The target was a ferredoxin from Burkholderiales.

Target sequence: MYVILTSKPGQFRTEPVEGLRPLESFDYLFFGRCKARFVIAELEAECKVPVIDETPPEVVNHVPTKFLEKFETVALAREALRQLVREGDADVALVRT

Starting antibody Fv, with heavy (H:) and light (L:) chains each numbered sequentially: VH: EVKLHQSGAELVNPGASVKISCKAPGYSLTINFIEWVKQRPGHGLEWIGEIFPLYGYTNYNEKFKDKATFTADTSSNTAYMQLSSLTSDDSAVYYCAKKDLIYWGQGTTVTVSS VL: DIELTQSPSSMYASLGERVTITCKASQDIKKYLNWFQQKPGKSPKTLIYHADKLLDGVPSRFSGSGSGQDYSLIISSLEFEDMGIYYCLQDDTLPYTFGGGTKLELK

The two are predicted to dock like this:
């Protein structure tokens, strides 16, 4: 199964842990500003994602992967990300990194 | 089509609490922020803060950190804002909005009786 | 917090006039400034994003300009439906902040 990990630069980041194998990463650009980073990862075993608040003090929350949407294929996860680009009337881009 | 739908108007007593809902059918709260905004007549608009429901990450405007509490239920695609210890200064229209404040809910009027 | 100062706070204008509303930020906000309109009893409606980008479905008589700390909303030829209150919003730096608003009324 595959999951999408989300980070919001300047607000919070997610970090990989054992049980989550990162495969593909993307920057979500909104009028040229990076508003999010997405990582498609293979969920090898249920675990907890570290979510780090990027403001001092950097508090870490551990979020169970059971709350993440699961995708049967990388292609399905990638399509879910592509839907974000089709939202609204704004100039948005999803850039593979 | 995604639309934000807020709960109805509230008339409340001073010192009470109120909880406003923001339902977003067809809009995944697992990958998006919900923003909250206050509008008092004659005082313009103030950003209260935001929640990222999947991770429970919240960011409050310092002015509102002791007034507002954000929660969410991702299974029902609903975000909530609770306002506590209400005073007449809390009488306002409250909006939820999608990412970057481009799309707004219809607003919820809160009136604190005197 | 970034302070946004809108000018004027209110104005009267005639149909067909060119209207200019300004928003000055207390620091460089790198064009991360939005304009929106609010009519009585309605939700805000975004017109301009990223200082000068017109959202789809917004009439072409609306335009935005500016950089750094100084931004403007321009209505090239005022229509009756343009009456309402106009706000600027910066989304460069948390907490997000709004201008005080400009009430536009028919003369």
């Amino acid at each position: 199964m595959y999951v999408i990990l989300t980070s919001k630069p300047g607000q919070f980041r997610t970090e990989p842990v054992e049980g989550l194998r990162p495969l593909e990463s993307f920057d979500y650009l909104f009028f040229g500003r990076c508003k999010a980073r997405f990582v498609i990862a293979e969920l090898e075993a249920e675990c907890k994602v570290p979510v780090i608040d990027e403001t001092p003090p950097e508090v870490v929350n551990h979020v169970p992967t059971k709350f993440l949407e699961k995708f049967e294929t990388v292609a399905l996860a990638r399509e879910a990300l592509r839907q974000l680009v089709r939202e609204g009337d704004a100039d948005v881009a999803l850039v593979r990194t | 089509e995604v639309k934000l739908h807020q709960s109805g108007a509230e008339l409340v007593n001073p010192g009470a609490s109120v909880k406003i809902s923001c339902k977003a059918p067809g809009y995944s709260l697992t990958i998006n922020f919900i923003e909250w905004v206050k509008q008092r007549p004659g005082h313009g608009l103030e950003w209260i803060g935001e929640i990222f429901p999947l991770y429970g990450y919240t960011n409050y405007n310092e002015k509102f950190k002791d007034k507002a509490t954000f929660t969410a239920d991702t299974s029902s695609n609903t975000a909530y804002m609770q306002l506590s210890s209400l005073t007449s200064d809390d009488s306002a229209v409250y909006y939820c909005a999608k990412k970057d404040l481009i799309y707004w809910g219809q607003g919820t009027t809160v009136t604190v009786s005197s | 917090d970034i302070e946004l100062t809108q000018s004027p706070s209110s104005m009267y204008a005639s149909l067909g006039e060119r209207v200019t509303i300004t928003c000055k930020a207390s620091q460089d906000i790198k064009k991360y400034l939005n304009w929106f309109q609010q009519k009585p009893g309605k939700s805000p409606k975004t017109l301009i994003y990223h200082a000068d980008k017109l959202l789809d479905g917004v009439p072409s008589r609306f335009s935005g300009s500016g950089s750094g700390q100084d931004y403007s909303l321009i209505i090239s030829s005022l229509e009756f439906e343009d009456m309402g209150i106009y706000y600027c919003l910066q989304d460069d730096t948390l907490p997000y902040t709004f201008g005080g608003g400009t009430k536009l009324e028919l003369k």

Every structure and effect on binding described here was predicted by computer, not measured.

The first design combined H:Ile31Val and H:Tyr55Phe. H:Ile31 rested on the target's Leu84 (target residues carry no prefix), while H:Tyr55 hydrogen-bonded to the Thr6 backbone and nestled among Thr6, Phe12, Thr14, Val51 and Val63. For binding, the pair was predicted to be highly detrimental, and the antibody could no longer be placed with confidence. Losing the tyrosine's hydrogen bond may have been to blame, though the shorter valine could also have contributed. The starting antibody remained the template, the best design so far and the base for the next.

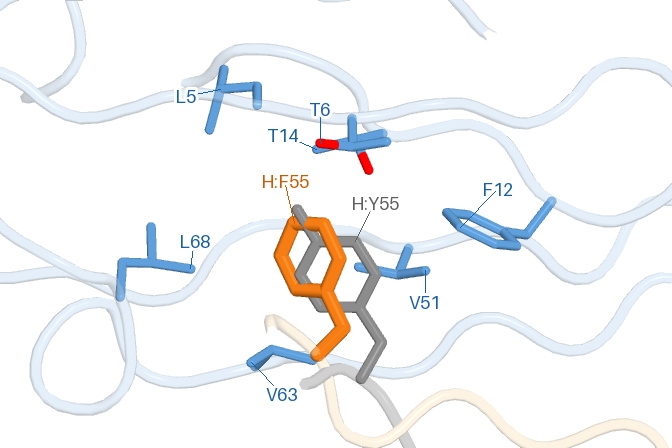
H:Tyr55Phe is shown with the old side chain in gray, the new one in orange, and target residues including Thr6, Phe12 and Val51 in blue. Only one of the repeated predictions is pictured each time, with dashes for its possible hydrogen bonds; only those that persist from model to model count as bonds in the text.

Next came H:Phe33Asn and H:Asp100Arg. H:Phe33, in CDR-H1, touched Lys8, Gln11 and Phe12, and H:Asp100, in CDR-H3, lay against Phe30 and formed a salt bridge with Lys35. Versus the template, this variant was predicted to be a much weaker binder. No reliable pose emerged, but replacing an acid with arginine beside Lys35 plausibly turned attraction into repulsion.

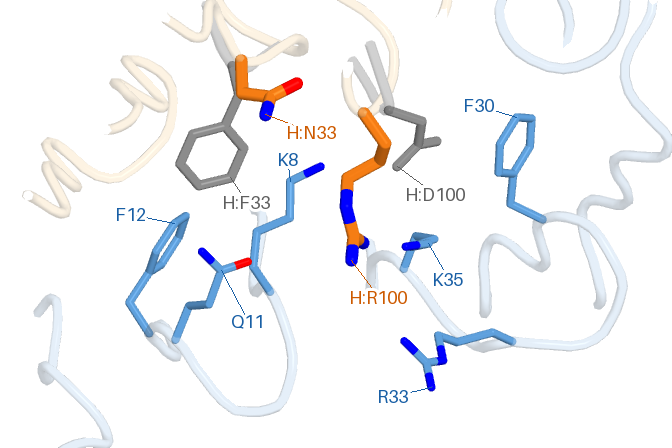
H:Asp100Arg and H:Phe33Asn are overlaid on the template's pose, with Lys8, Phe12, Phe30 and Lys35.

H:Phe52Leu altered a CDR-H2 ring that sat against Thr6, Lys8 and Phe12. Following this change, the target was expected to be bound far worse than by the template. The binding arrangement became uncertain, suggesting that leucine, although hydrophobic, could not replace the broad, flat ring.

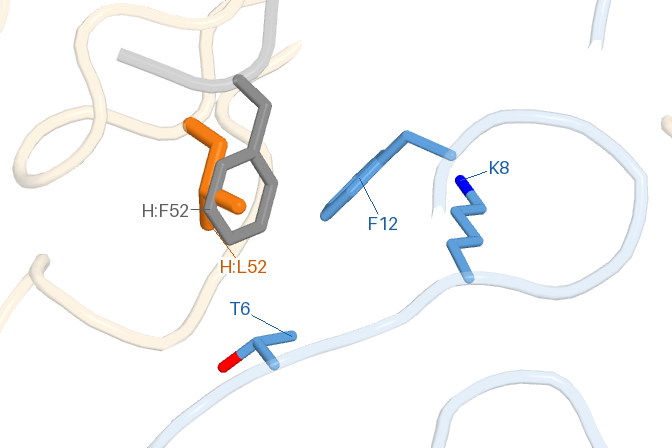
H:Phe52Leu appears beside Thr6, Lys8 and Phe12.

H:Tyr55His and H:Lys99Ser replaced the tyrosine bonded to Thr6 and a CDR-H3 lysine that hydrogen-bonded to Tyr28. In predicted binding, the variant was severely impaired, and it yielded no dependable pose. Histidine may have been too short to reach the Thr6 backbone, and serine too short to reach Tyr28.

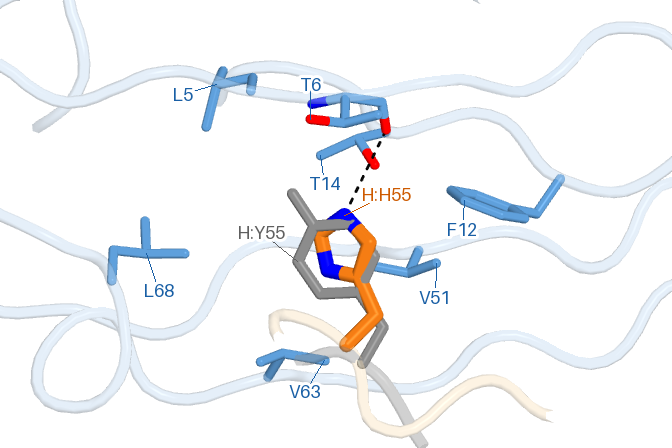
H:Tyr55His is shown among Thr6, Phe12, Val51 and Val63.

H:Phe33Met revisited the ring that touched Lys8, Gln11 and Phe12. Computed affinity turned out higher, and this design became the template. Methionine kept only the Lys8 contact, while H:Tyr57 lost its hydrogen bond to Gln11 and H:Ile102 left Phe30. A flexible side chain may have fitted more comfortably, but the contacts did not explain the gain.

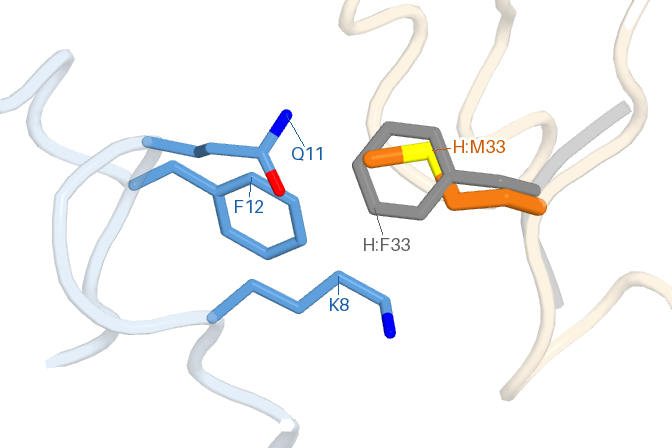
H:Phe33Met appears with Lys8, Gln11 and Phe12.

H:Ser28Tyr and H:Ile31Leu both fell in CDR-H1, where the serine had no lasting contact and the isoleucine now touched Phe38 and Leu84. Predicted binding held about level, so the template stayed. Leucine kept the same partners, tyrosine reached Gln83 and Glu87, and H:Lys98 paired with Glu87. Losses elsewhere, including the salt bridge from L:Asp92 to Arg33, may have offset these gains.

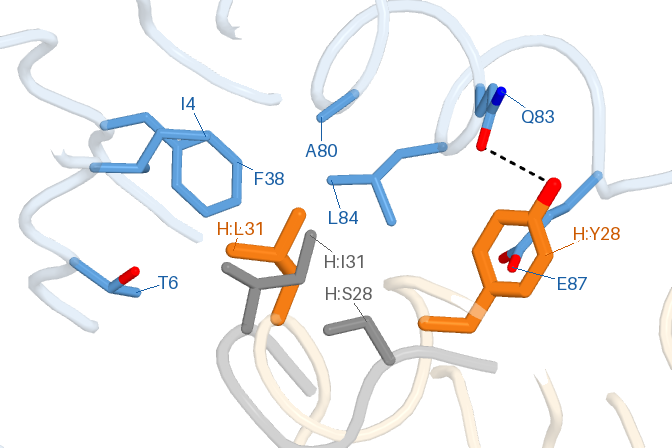
H:Ile31Leu and H:Ser28Tyr are shown with Phe38, Gln83, Leu84 and Glu87.

H:Asn32His was paired with L:Lys53Arg. The asparagine had no consistent partner, and the lysine, in CDR-L2, leaned on Phe31. As far as modelled binding went, the pair was beneficial, and both changes were kept. Histidine found no stable partner either, but arginine retained Phe31 and added a salt bridge to Asp91. Its long, flat-tipped side chain could serve both a ring and an acid, a plausible explanation, although it was never tested alone.

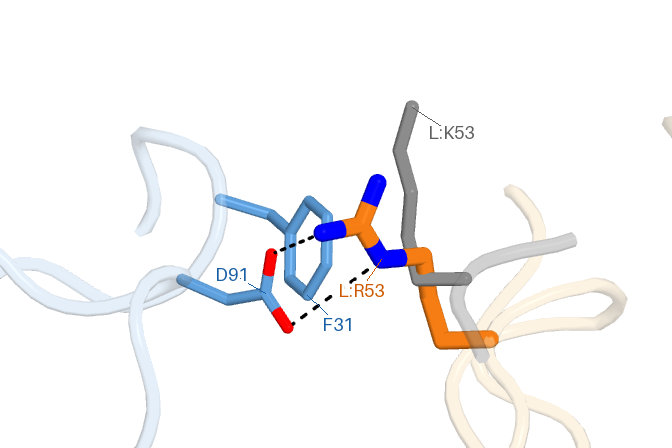
L:Lys53Arg appears beside Phe31 and Asp91.

The next design carried H:Tyr55Lys and L:Tyr49Trp. H:Tyr55 occupied its site by Thr6 and Phe12, while the framework residue L:Tyr49 touched Phe30, Phe31 and Asp89 and hydrogen-bonded to Asp91. Against the template, this was computed to be a far weaker binder. With no trustworthy pose, the cause was unclear: lysine may have brought charge into a largely nonpolar site, or tryptophan may have been too bulky.

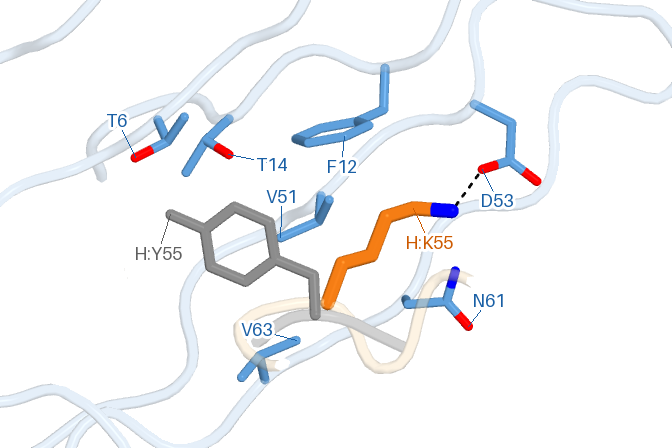
H:Tyr55Lys is shown with Thr6, Phe12, Val51 and Asp53.

H:Ile31Leu returned alongside H:Leu54Gln. The isoleucine contacted Phe38 and Leu84, and H:Leu54, in CDR-H2, rested on Leu68. After these changes, the target was predicted to be bound better, and both entered the template. H:Leu31 additionally reached Ile4, while H:Gln54 hydrogen-bonded to Thr6 and the Ile4 backbone. Nearby, H:His32 engaged Leu84 and Glu87. Glutamine's amide probably suited the polar groups along this target strand, though the benefit may have needed both changes.

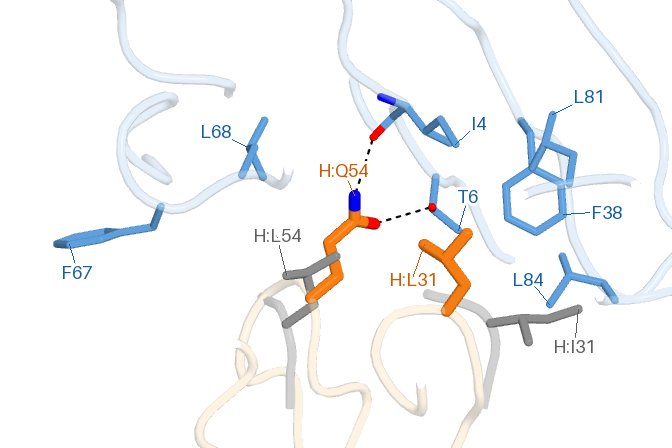
H:Ile31Leu and H:Leu54Gln appear with Ile4, Thr6, Phe38, Leu68 and Leu84.

H:Tyr55Ser and L:Tyr49Phe changed two tyrosines. The first sat in its usual site, now also touching Leu68, and the second lay against Phe30 and Phe31. Binding-wise, the variant was predicted to be badly impaired. L:Phe49 kept both aromatic partners, but H:Ser55 touched only Phe12 and Val51 and lacked the backbone bond. The underfilled site seemed the likelier cause.

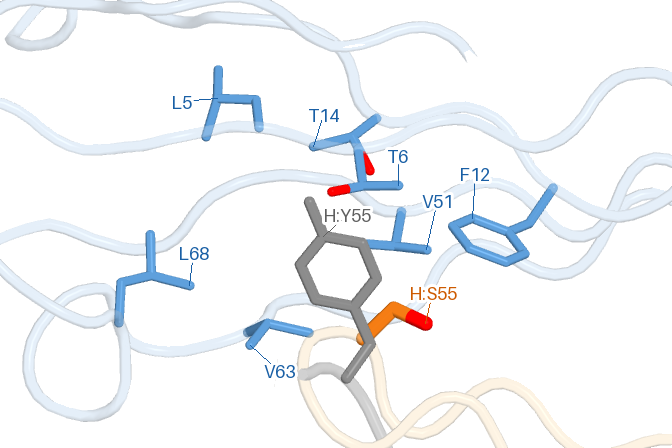
H:Tyr55Ser is shown among Thr6, Phe12, Val51 and Leu68.

H:Tyr57Phe removed the hydroxyl from a CDR-H2 residue that bonded to the Gln11 backbone and touched Gln11, Phe12 and Asp53. Modelled affinity came out essentially unchanged, and the change was not kept. The ring still met Phe12 and Asp53, suggesting that this hydrogen bond was dispensable.

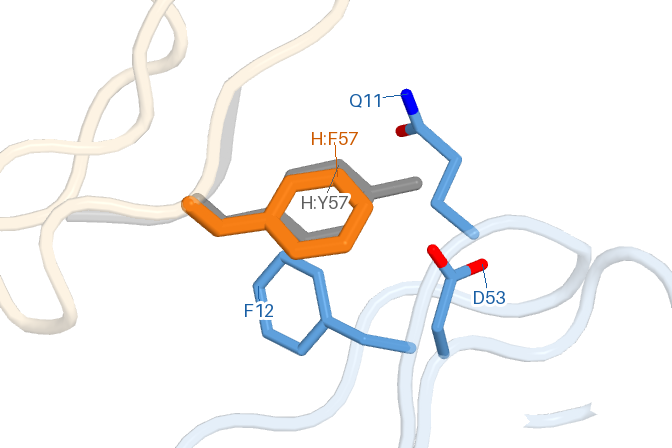
H:Tyr57Phe appears beside Gln11, Phe12 and Asp53.

H:Tyr55Gly and H:Tyr103Phe altered the tyrosine bonded to Thr6 and a CDR-H3 tyrosine that only grazed Glu87 and Asp89. Predicted binding worsened sharply. H:Phe103 remained just as peripheral, whereas H:Gly55 merely brushed Val51 and Val63, and neighbouring H:Gln54 lost its hydrogen bonds. Removing the side chain probably loosened that whole stretch of CDR-H2.

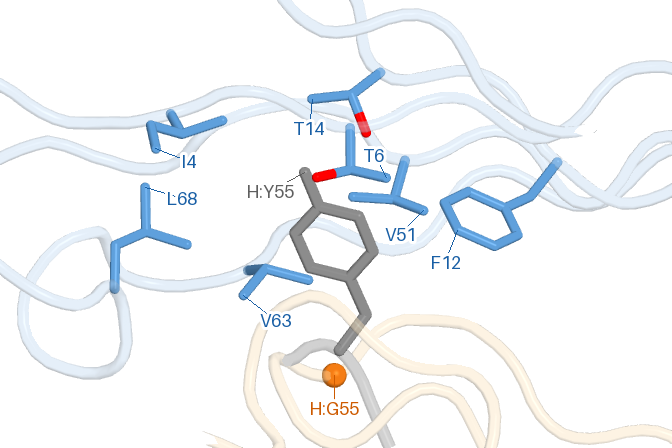
H:Tyr55Gly is shown with Thr6, Phe12, Val51 and Val63.

L:Tyr32Phe and L:Leu55Met followed. The CDR-L1 tyrosine lay against Arg33, and the CDR-L2 leucine had no regular contact. For binding the target, the pair was computed to be beneficial, and it joined the template. L:Phe32 touched Phe30 as well as Arg33, L:Met55 reached Asp89, and L:Tyr49 gained a bond to the Asp89 backbone. A closer light-chain fit may have outweighed some lost heavy-chain contacts, but neither change could be credited alone.

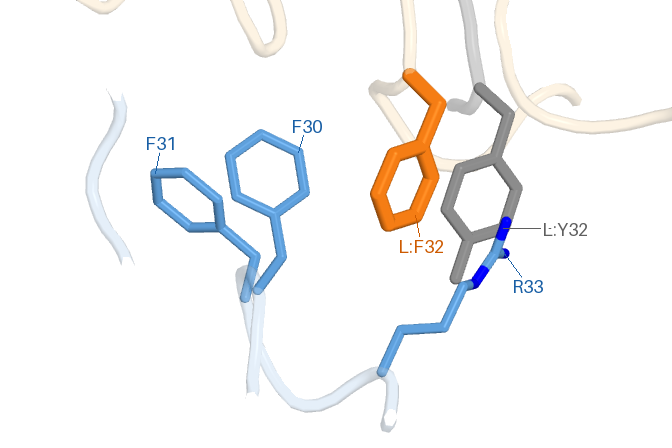
L:Tyr32Phe appears with Phe30, Phe31 and Arg33.

H:Phe52Tyr came with L:Tyr96Ser. H:Phe52 pressed against Thr6, Lys8 and Phe12, while L:Tyr96, in CDR-L3, scarcely reached Lys35. Compared with the template, this was predicted to be the weaker binder. H:Tyr52 hydrogen-bonded to Thr6 but left Lys8, H:Gln54 lost its own Thr6 bond, and L:Ser96 had no lasting contact. The new hydroxyl may have competed with the glutamine, though losing the light-chain ring could also have mattered.

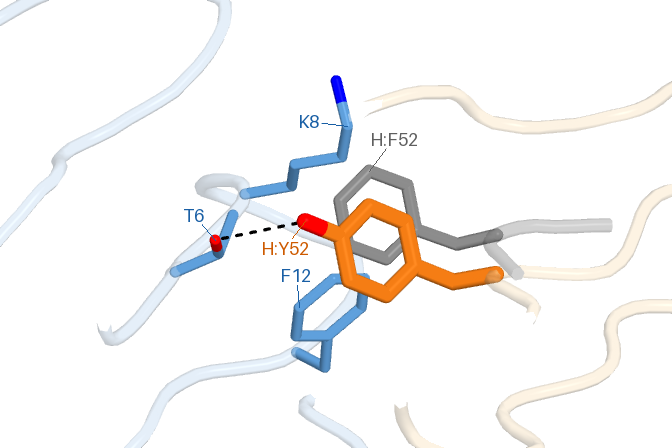
H:Phe52Tyr is shown beside Thr6, Lys8 and Phe12.

H:Glu50Gln neutralized a CDR-H2 acid that hydrogen-bonded to Gln11. Following this change, the target was expected to be bound about as well as by the template, which stayed in place. Glutamine preserved the bond, so the charge appeared unnecessary.

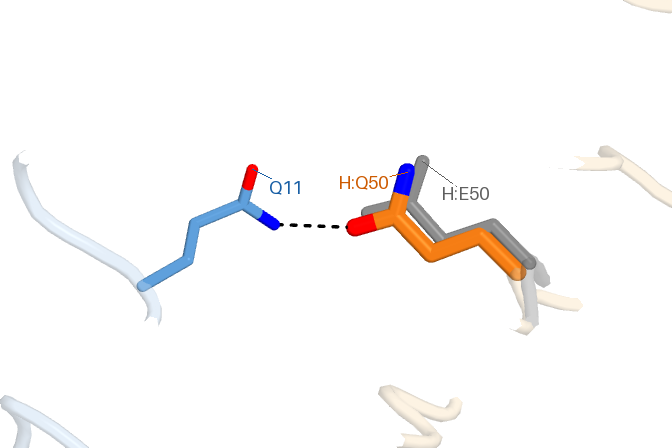
H:Glu50Gln appears next to Gln11.

The best design overall carried H:Ile31Leu, H:Asn32His, H:Phe33Met, H:Leu54Gln, L:Tyr32Phe, L:Lys53Arg and L:Leu55Met. It was predicted to bind far better than the starting antibody, with a confidently modelled interface.

Final sequence: VH: EVKLHQSGAELVNPGASVKISCKAPGYSLTLHMIEWVKQRPGHGLEWIGEIFPQYGYTNYNEKFKDKATFTADTSSNTAYMQLSSLTSDDSAVYYCAKKDLIYWGQGTTVTVSS VL: DIELTQSPSSMYASLGERVTITCKASQDIKKFLNWFQQKPGKSPKTLIYHADRLMDGVPSRFSGSGSGQDYSLIISSLEFEDMGIYYCLQDDTLPYTFGGGTKLELK

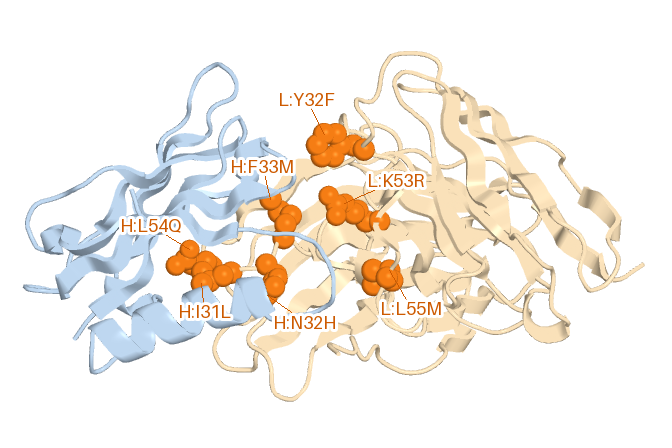
The whole final complex shows the target in pale blue, the binder in pale orange, and side chains that differ from the start as orange spheres.

Against this target, the predictions favored aromatic anchors in CDR-H2: phenylalanine at H:52 and tyrosine at H:55, both facing Thr6 and Phe12. Every design that replaced H:Tyr55 fared far worse, although each also carried a second change. Around these anchors, the preferred combination had hydrogen-bonding glutamine at H:54, flexible methionine at H:33, hydrophobic leucine at H:31 and histidine at H:32. On the light chain, it had rings at L:32 and L:49 against the Phe30 and Phe31 patch, arginine at L:53 for Asp91, and methionine at L:55 by Asp89.

The hydroxyl at H:57 and the charge at H:50 appeared optional. The predictions argued against trading the H:52 ring for leucine and, less directly, against replacing H:Tyr55, adding a hydroxyl at H:52, or putting a positive charge at H:100 opposite Lys35.